Biochemist: The target is a DUF2489 domain-containing protein from Burkholderiales: MNEREMTERRRLVELAHAMLDGKLSFLEGAVQVHAIKNRLIGIAERDPDFDAFLTIMSETDHLPLEAQRLLWAPEALARLEPEFKRTEEWAKSFAPQACRKLIARFDTVGGESDDA

The starting antibody Fv, numbered sequentially along each chain, is: VH: EVQLQESGPSLVKPSQTLSLTCSVTGDSIAPGFVSWIRKFPGNKLEYMGYITAIGDTDYHPSLKSRISITRDTSKNQYYLQLNSVTTEDTATYYCARGSLKYWGQGTSVTVSS VL: DIVLTQSPATLSVTPGDSVSLSCRASQSIYKVLHWYQQKSHESPRLLIKYANQLQSGIPSRFSGSGSGTDFTLSINSVETEDFGMYFCQQILNYPLTFGGGTKLEIK

Co-folded model of the target and the binder:
């Protein structure tokens, strides 16, 4: 496994922890998890451990996230805030388990590299 | 308001390729997550596959060898191609966006000699 | 694949009756489930997201409940416009799957 692959795997685990710790929303985290999946070598296009994040992305296709929010008027964002909150609460019902699966799969204990 | 419309042939002969177009119009239509679904006679629905906002695709395992979903973002059009059709591919075909909230009206396709 | 089993297959009722439609998943899908209505010659119409979130423009006589493997769509005081097919859909795992449907028809 090359250094870039190891960096991406470490980043993936960091994102999963950040979502579990409440430092990153599940909506924002899902986009970033999917971006990393696309850069990982040997991950099938359909991979069950990533499905939950793909589902979150699909459900939030219409919502501006991060940089996109800068393109929206503040009153438009305010009108969407209840939907952001409801969708985040929905994601909390299943995304934590998906995060734990990613950590178990890509953490060094279960991975190809061991820093110890 | 996002609107989707399917178009293509209503009759295709067995062994030919079925090609359908989904045209997306409406307010603020950046490239998005588009799915293809079909409804068989007898009211069974099948999720066929998707293309994401960044162009990634995946397909139902039973269709993977003969399906292709593509797009032209400059035209806001999404395409379904299904090769080597049989009469079992007779269905109404839909495209849908995002959480399947926005569906096209559907296009009926009959595969027959 | 996650299998969704809807029951009953057909439900015959008189307008004004209250009904419940069942959807059971082959494994836990948490609340990652949608409900759709489809009338003849129409595309599916999203009624409820996430097991229990009623969509804008859908009459309040519709409600959803459940989590895990057992889900219910309820219609209080069925109206004549409500007859048609009802489908549940899971969105937890790909390929996404639909239930076989429940036909709600006039008795």

Structural biologist: All the structures and binding effects we discuss are computed predictions rather than measurements.

Biochemist: Does light-chain Y30V/Y50F reduce the binder's affinity for the target?

Structural biologist: Yes, predicted affinity decreases. The changes remove an aromatic ring from CDR-L1 and a hydroxyl from CDR-L2. Neither this variant nor the starting design can be placed reliably on the target, so contacts can't explain the drop.

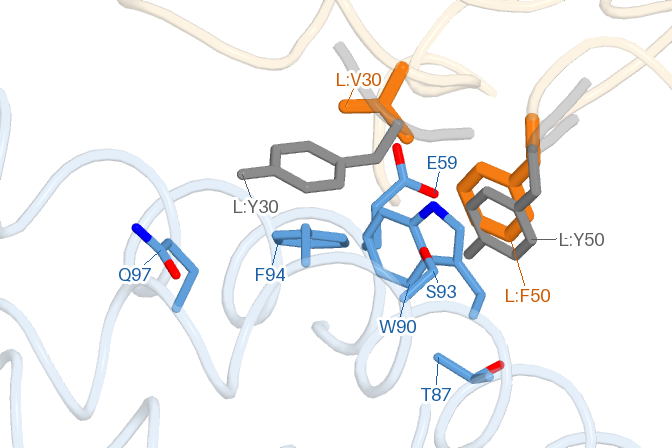
Light-chain Y30V/Y50F near target Glu59, Trp90 and Phe94, with old side chains gray, new ones orange and target residues blue. These views use one predicted model apiece and draw its polar contacts as dashes; the text goes by what most predictions agree on, which may be fewer bonds.

Biochemist: Would heavy-chain D56H with light-chain Y50I likely compromise the binder's hold?

Structural biologist: Yes, the predicted hold loosens. CDR-H2 loses a negative charge and CDR-L2 an aromatic ring, but the placement is still too uncertain to say which matters. The starting design remains the running best.

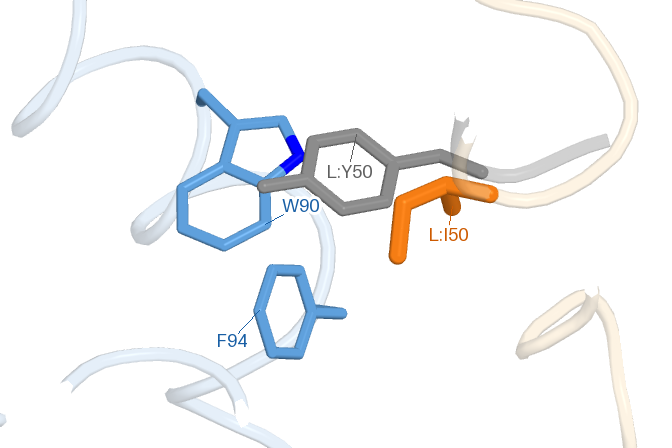
Light-chain Y50I with target Trp90 and Phe94, the old binder laid onto the new pose.

Biochemist: Could heavy-chain P31S/G98S weaken the interaction?

Structural biologist: Unlikely; it should strengthen it greatly, and a well-defined complex emerges. Neither serine, in CDR-H1 or CDR-H3, keeps a consistent contact with the target. Replacing proline and glycine alters the shapes a backbone prefers, so I suspect an effect on loop conformation. This becomes the running best.

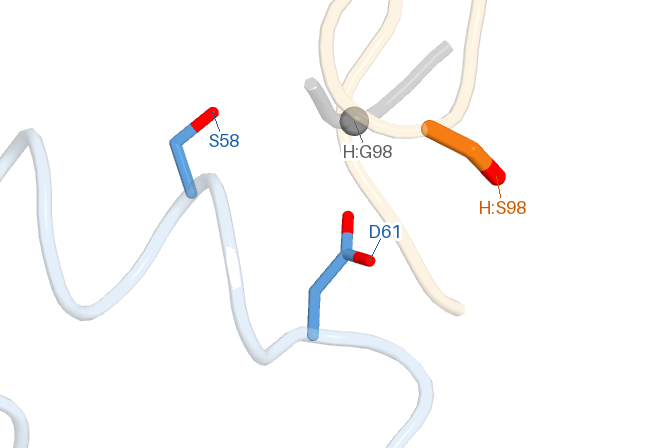
Heavy-chain G98S with target Ser58 and Asp61.

Biochemist: Does heavy-chain S99F with light-chain Y50W weaken or strengthen the association?

Structural biologist: It weakens it sharply in the prediction. Heavy-chain Ser99 hydrogen-bonds to target Glu59, whereas phenylalanine only rests against that residue and Ser58. Light-chain Trp50 keeps the tyrosine's hydrogen bond to Glu59 and reaches more of the target, but light-chain Lys49 loses its salt bridge to Glu59. Extra bulk may be a poor trade for polar partners around that carboxylate.

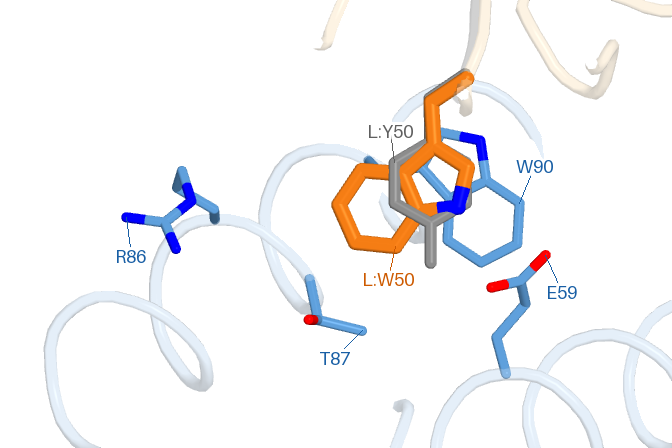
Light-chain Y50W with target Glu59, Arg86, Thr87 and Trp90.

Biochemist: Give me a call on light-chain N93D/Y94F: keep, cut, or indifferent?

Structural biologist: Cut; predicted binding is much worse, with no dependable placement. In the running best, these CDR-L3 residues both hydrogen-bond to target Asp51, Asn93 included, and Tyr94 also lies against target Arg46 and Leu54. An aspartate beside Asp51 could be repelled, though the two changes aren't separated.

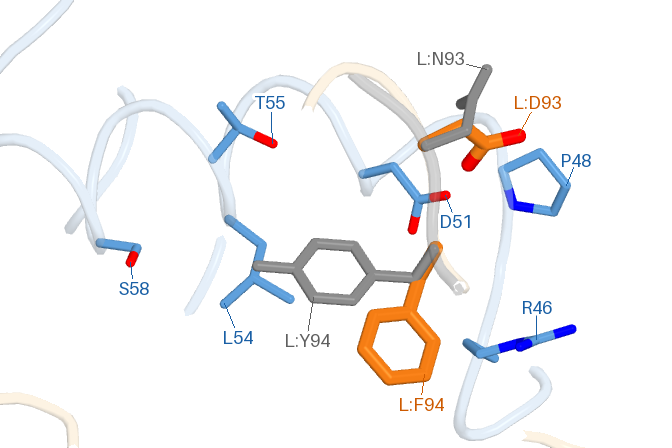
Light-chain N93D/Y94F with target Arg46, Asp51 and Leu54, the variant laid onto the earlier design's pose.

Biochemist: I'm worried light-chain Y94F/L96R might wreck binding. Should I be?

Structural biologist: No, it should enhance it. Light-chain Leu96 has no lasting contact, while arginine reaches target Ser58 with a hydrogen bond. Light-chain Phe94 loses the tyrosine's contact with target Leu54 but stays against Arg46, and its backbone hydrogen-bonds to Arg46 and Asp51. The added polar contacts plausibly help, and both changes join the running best.

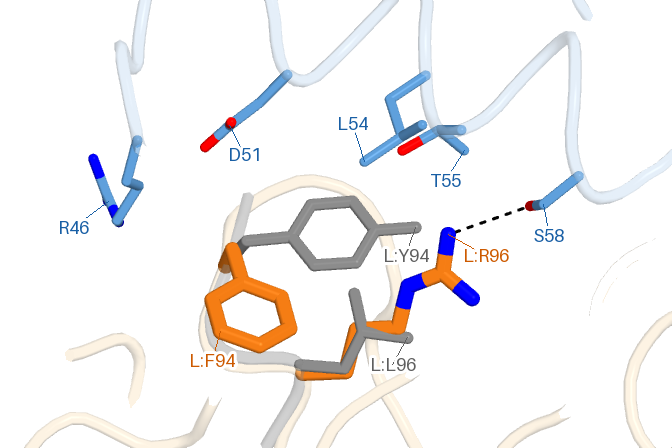
Light-chain Y94F/L96R with target Arg46, Asp51, Leu54 and Ser58.

Biochemist: Does light-chain L92F/F94Y reduce affinity?

Structural biologist: Yes, computed affinity decreases. Light-chain Phe92 meets target Phe94 just as leucine does. Restoring tyrosine at light-chain 94 keeps the contact with target Arg46 but loses the backbone hydrogen bonds to Arg46 and Asp51. That may outweigh a new salt bridge from heavy-chain Asp58 to Arg46.

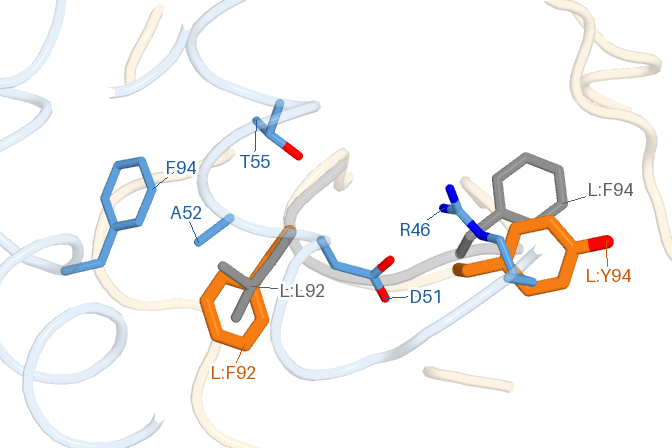
Light-chain L92F/F94Y with target Arg46, Asp51 and Phe94.

Biochemist: Would heavy-chain F33Y/D58E likely compromise the hold?

Structural biologist: Yes, the predicted loss is large. Heavy-chain Phe33 in CDR-H1 sits against target Leu54, Met57 and Ser58. Tyrosine keeps the backbone hydrogen bond to target Asp61 but loses Leu54, perhaps because a hydroxyl suits that greasy patch poorly. Heavy-chain Glu58 only grazes target Arg46, where the shorter aspartate fits closely.

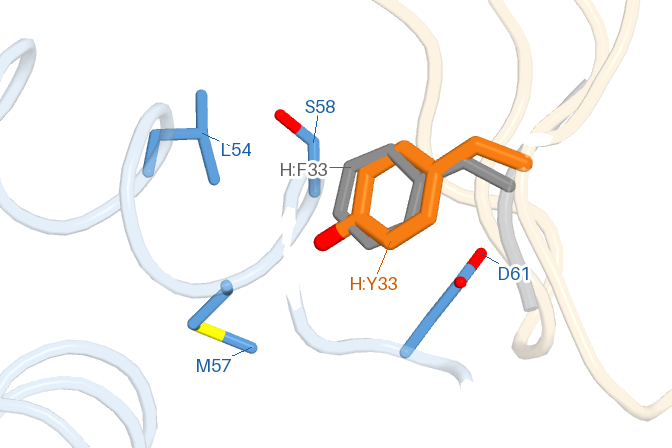
Heavy-chain F33Y with target Leu54, Met57, Ser58 and Asp61.

Biochemist: Could light-chain Y30L/Y50F weaken the interaction?

Structural biologist: Yes, it likely weakens it severely, and the placement becomes uncertain. Light-chain Tyr30 lies against target Ser93 and Phe94 and hydrogen-bonds to Gln97. Light-chain Tyr50 contacts target Trp90 and hydrogen-bonds to Glu59. Both replacements stay hydrophobic, but neither side chain can make those bonds.

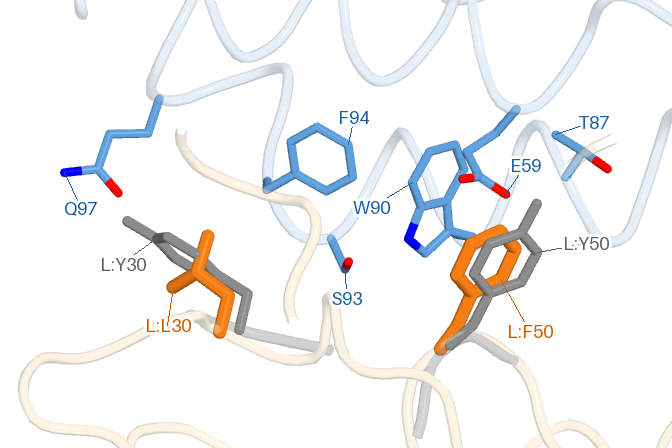
Light-chain Y30L/Y50F with target Glu59, Trp90, Phe94 and Gln97.

Biochemist: Does light-chain L92I/F94H weaken or strengthen the association?

Structural biologist: The prediction has it much weaker. Light-chain Ile92 keeps target Phe94 and adds Ala52. Light-chain His94 hydrogen-bonds to target Arg46, and the heavy-chain Asp58 salt bridge appears again, but the backbone bond to target Asp51 disappears. That bond may matter, though the contacts hardly explain so large a drop.

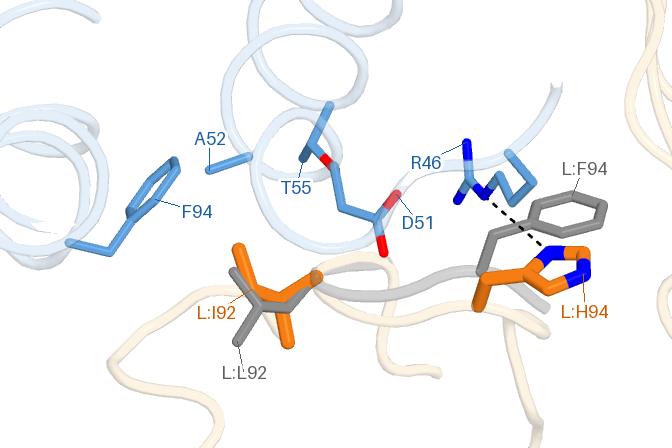
Light-chain L92I/F94H with target Arg46, Asp51, Ala52 and Phe94.

Biochemist: Light-chain V32Y/Y50M: keep, cut, or indifferent?

Structural biologist: Cut; modelled binding falls steeply, and no reliable arrangement remains. Light-chain Val32 nestles against target Trp90 and Phe94, where tyrosine may be too large. Methionine at light-chain 50 also gives up the ring beside Trp90 and the hydroxyl available to Glu59.

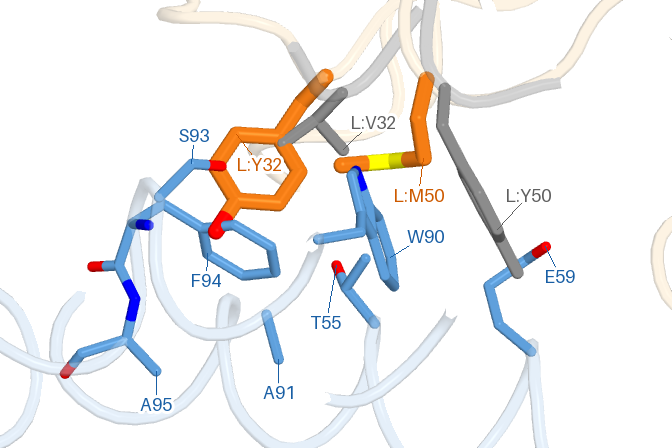
Light-chain V32Y/Y50M with target Glu59, Trp90 and Phe94, the variant laid onto the earlier design's pose.

Biochemist: Should I worry about heavy-chain G32S with light-chain Y50T?

Structural biologist: Yes, binding is predicted to worsen. Heavy-chain 32 only brushes target Asp61 either way. Light-chain Thr50 still meets target Trp90 but seems too short to reach Glu59. The light-chain Lys49 salt bridge to Glu59 also goes, as does heavy-chain Phe33's contact with target Met57.

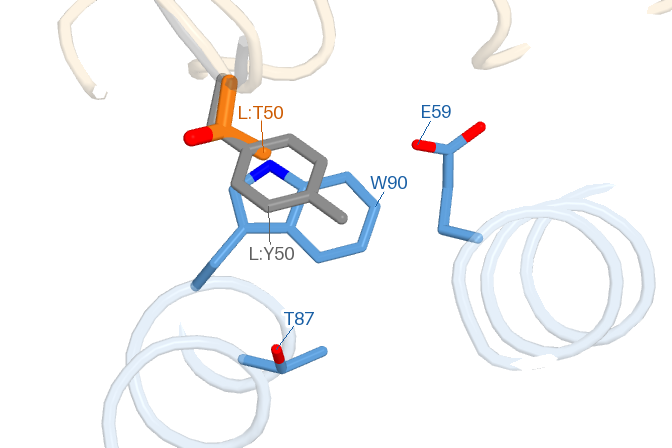
Light-chain Y50T with target Glu59, Thr87 and Trp90.

Biochemist: Does light-chain Y30N/H34N reduce affinity?

Structural biologist: Yes, predicted affinity drops a long way. Light-chain Asn30 still touches target Phe94, but trades the hydrogen bond to Gln97 for one to the Ser93 backbone. At light-chain 34, histidine's faint contact with target Glu59 is lost. Both shorter side chains probably fill this surface less well.

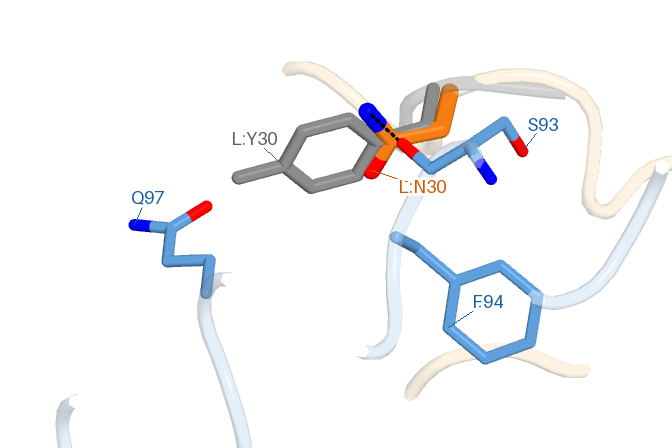
Light-chain Y30N with target Ser93, Phe94 and Gln97.

Biochemist: Would light-chain I91S/N93Q likely compromise the hold?

Structural biologist: Yes, badly in the prediction, with no trustworthy placement left. Light-chain Ile91 presses against target Thr55 and Glu59, and its backbone hydrogen-bonds to Thr55. Serine would remove much of that bulk, while the longer glutamine might disturb light-chain Asn93's bond to target Asp51.

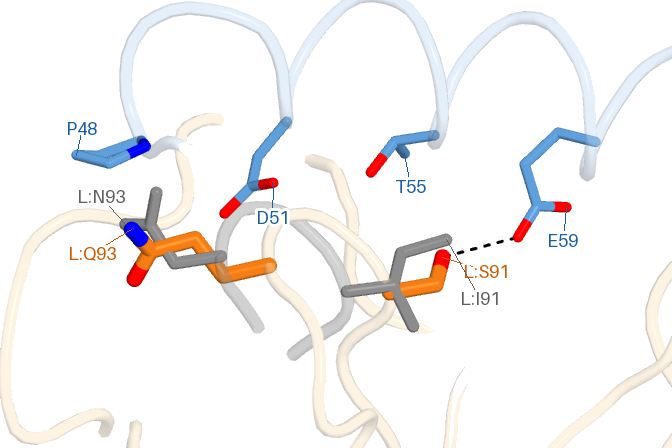
Light-chain I91S/N93Q with target Asp51, Thr55 and Glu59.

Biochemist: Could heavy-chain D56N with light-chain F94H weaken the interaction?

Structural biologist: Yes, it likely weakens it greatly, and the complex becomes ill-defined. Heavy-chain Asp56 hydrogen-bonds to target His34 and Asn38, and neutral asparagine may do that less well. Histidine also replaces the phenylalanine beside target Arg46. Both light-chain His94 variants fare poorly, but each carries another change.

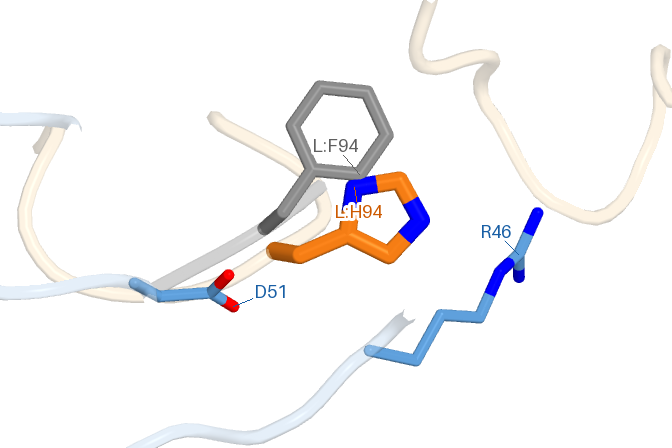
Light-chain F94H with target Arg46 and Asp51.

Biochemist: Does light-chain H34N/R96F weaken or strengthen the association?

Structural biologist: It is expected to weaken it substantially. Light-chain Phe96 can't replace arginine's hydrogen bond to target Ser58 and only skims Leu54 and Thr55. Light-chain Asn34 again loses touch with target Glu59. This fits a preference for a long polar side chain at 96, without isolating it.

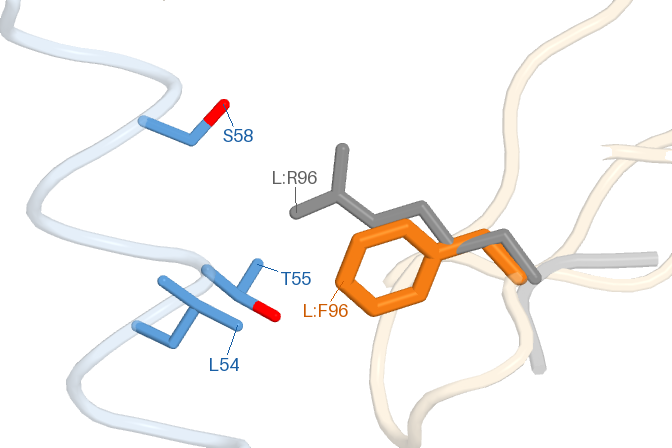
Light-chain R96F with target Leu54, Thr55 and Ser58.

Biochemist: And light-chain N93R/F94R: keep, cut, or indifferent?

Structural biologist: Indifferent; predicted binding is about flat, so the running best stands. Light-chain Arg94 keeps the backbone bonds and adds a salt bridge to target Asp51 and a hydrogen bond to the Glu45 backbone. Light-chain Arg93 swaps Asp51 for the target Pro48 backbone, close to Lys101. More contacts form elsewhere, but desolvating the arginines and placing them near target Arg46 and Lys101 may cancel the gains.

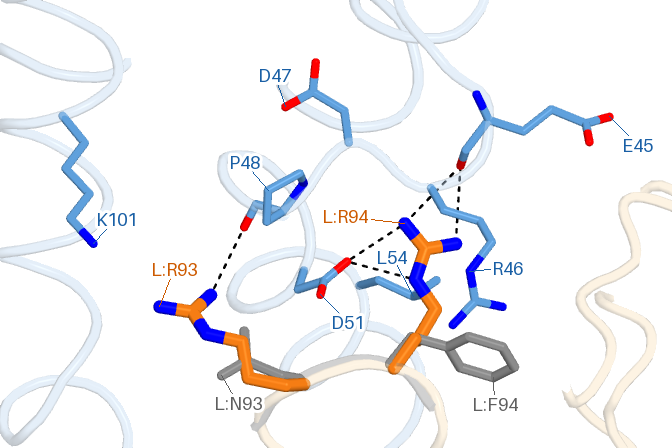
Light-chain N93R/F94R with target Glu45, Arg46, Pro48, Asp51 and Lys101.

Biochemist: I'm worried heavy-chain V34W with light-chain N93R might wreck binding. Should I be?

Structural biologist: No, it should improve it, and this becomes the running best. Light-chain Arg93 again leaves target Asp51 for the Pro48 backbone, near Lys101. Heavy-chain Trp34, like valine, makes no persistent target contact, but might reposition the neighboring loops. Heavy-chain Arg97 gains a salt bridge to target Asp61, while heavy-chain Asp56 and Ser99 lose their hydrogen bonds to target His34 and Glu59. Neither change can take the credit alone.

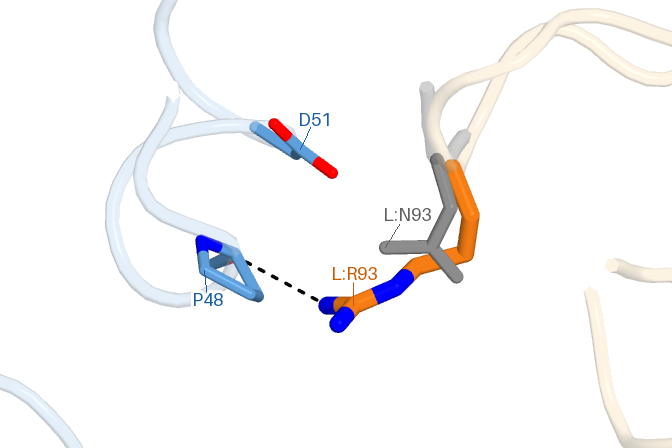
Light-chain N93R with target Pro48 and Asp51.

Biochemist: Which design is best overall?

Structural biologist: That one, carrying heavy-chain P31S/V34W/G98S and light-chain N93R/Y94F/L96R. It is predicted to bind far better than the start, with a confidently modelled interface: VH: EVQLQESGPSLVKPSQTLSLTCSVTGDSIASGFWSWIRKFPGNKLEYMGYITAIGDTDYHPSLKSRISITRDTSKNQYYLQLNSVTTEDTATYYCARSSLKYWGQGTSVTVSS VL: DIVLTQSPATLSVTPGDSVSLSCRASQSIYKVLHWYQQKSHESPRLLIKYANQLQSGIPSRFSGSGSGTDFTLSINSVETEDFGMYFCQQILRFPRTFGGGTKLEIK

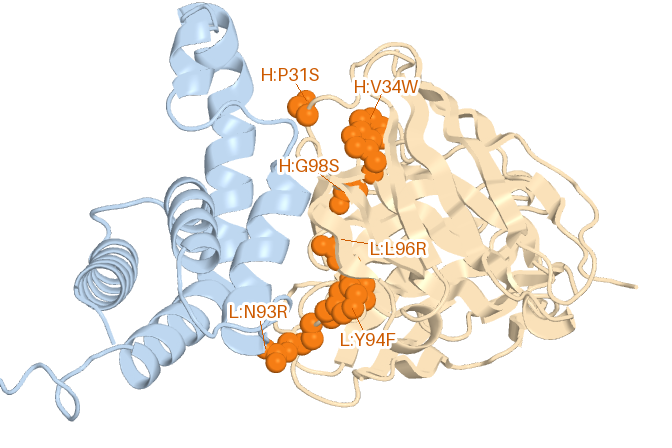
The whole final complex, with the target pale blue, the binder pale orange and side chains that differ from the start as orange spheres.

Biochemist: So what does this target want from a binder?

Structural biologist: Since every change comes paired, preferences at single positions are inferences. Around target Trp90 and Phe94, the predictions favor light-chain Tyr30 and Tyr50, which combine rings with hydrogen bonds to Gln97 and Glu59, alongside compact Val32 and Leu92. They favor light-chain Ile91 against target Thr55, and heavy-chain Phe33 on Leu54 and Met57.

Among polar contacts, they favor light-chain Arg96 reaching target Ser58, light-chain His34 by Glu59, and heavy-chain Asp58 and Arg97 pairing with target Arg46 and Asp61. Light-chain Phe94 suits Arg46 while holding Asp51 through its backbone, and light-chain 93 accommodates asparagine or arginine. Heavy-chain Ser31, Ser98 and Trp34 belong to favored pairs and may act through loop shape.

The predictions discourage replacing those light-chain tyrosines, stripping polar partners from target Glu59, putting an acid beside Asp51, and histidine at light-chain 94. Extra bulk or extra contacts alone don't reliably improve predicted binding.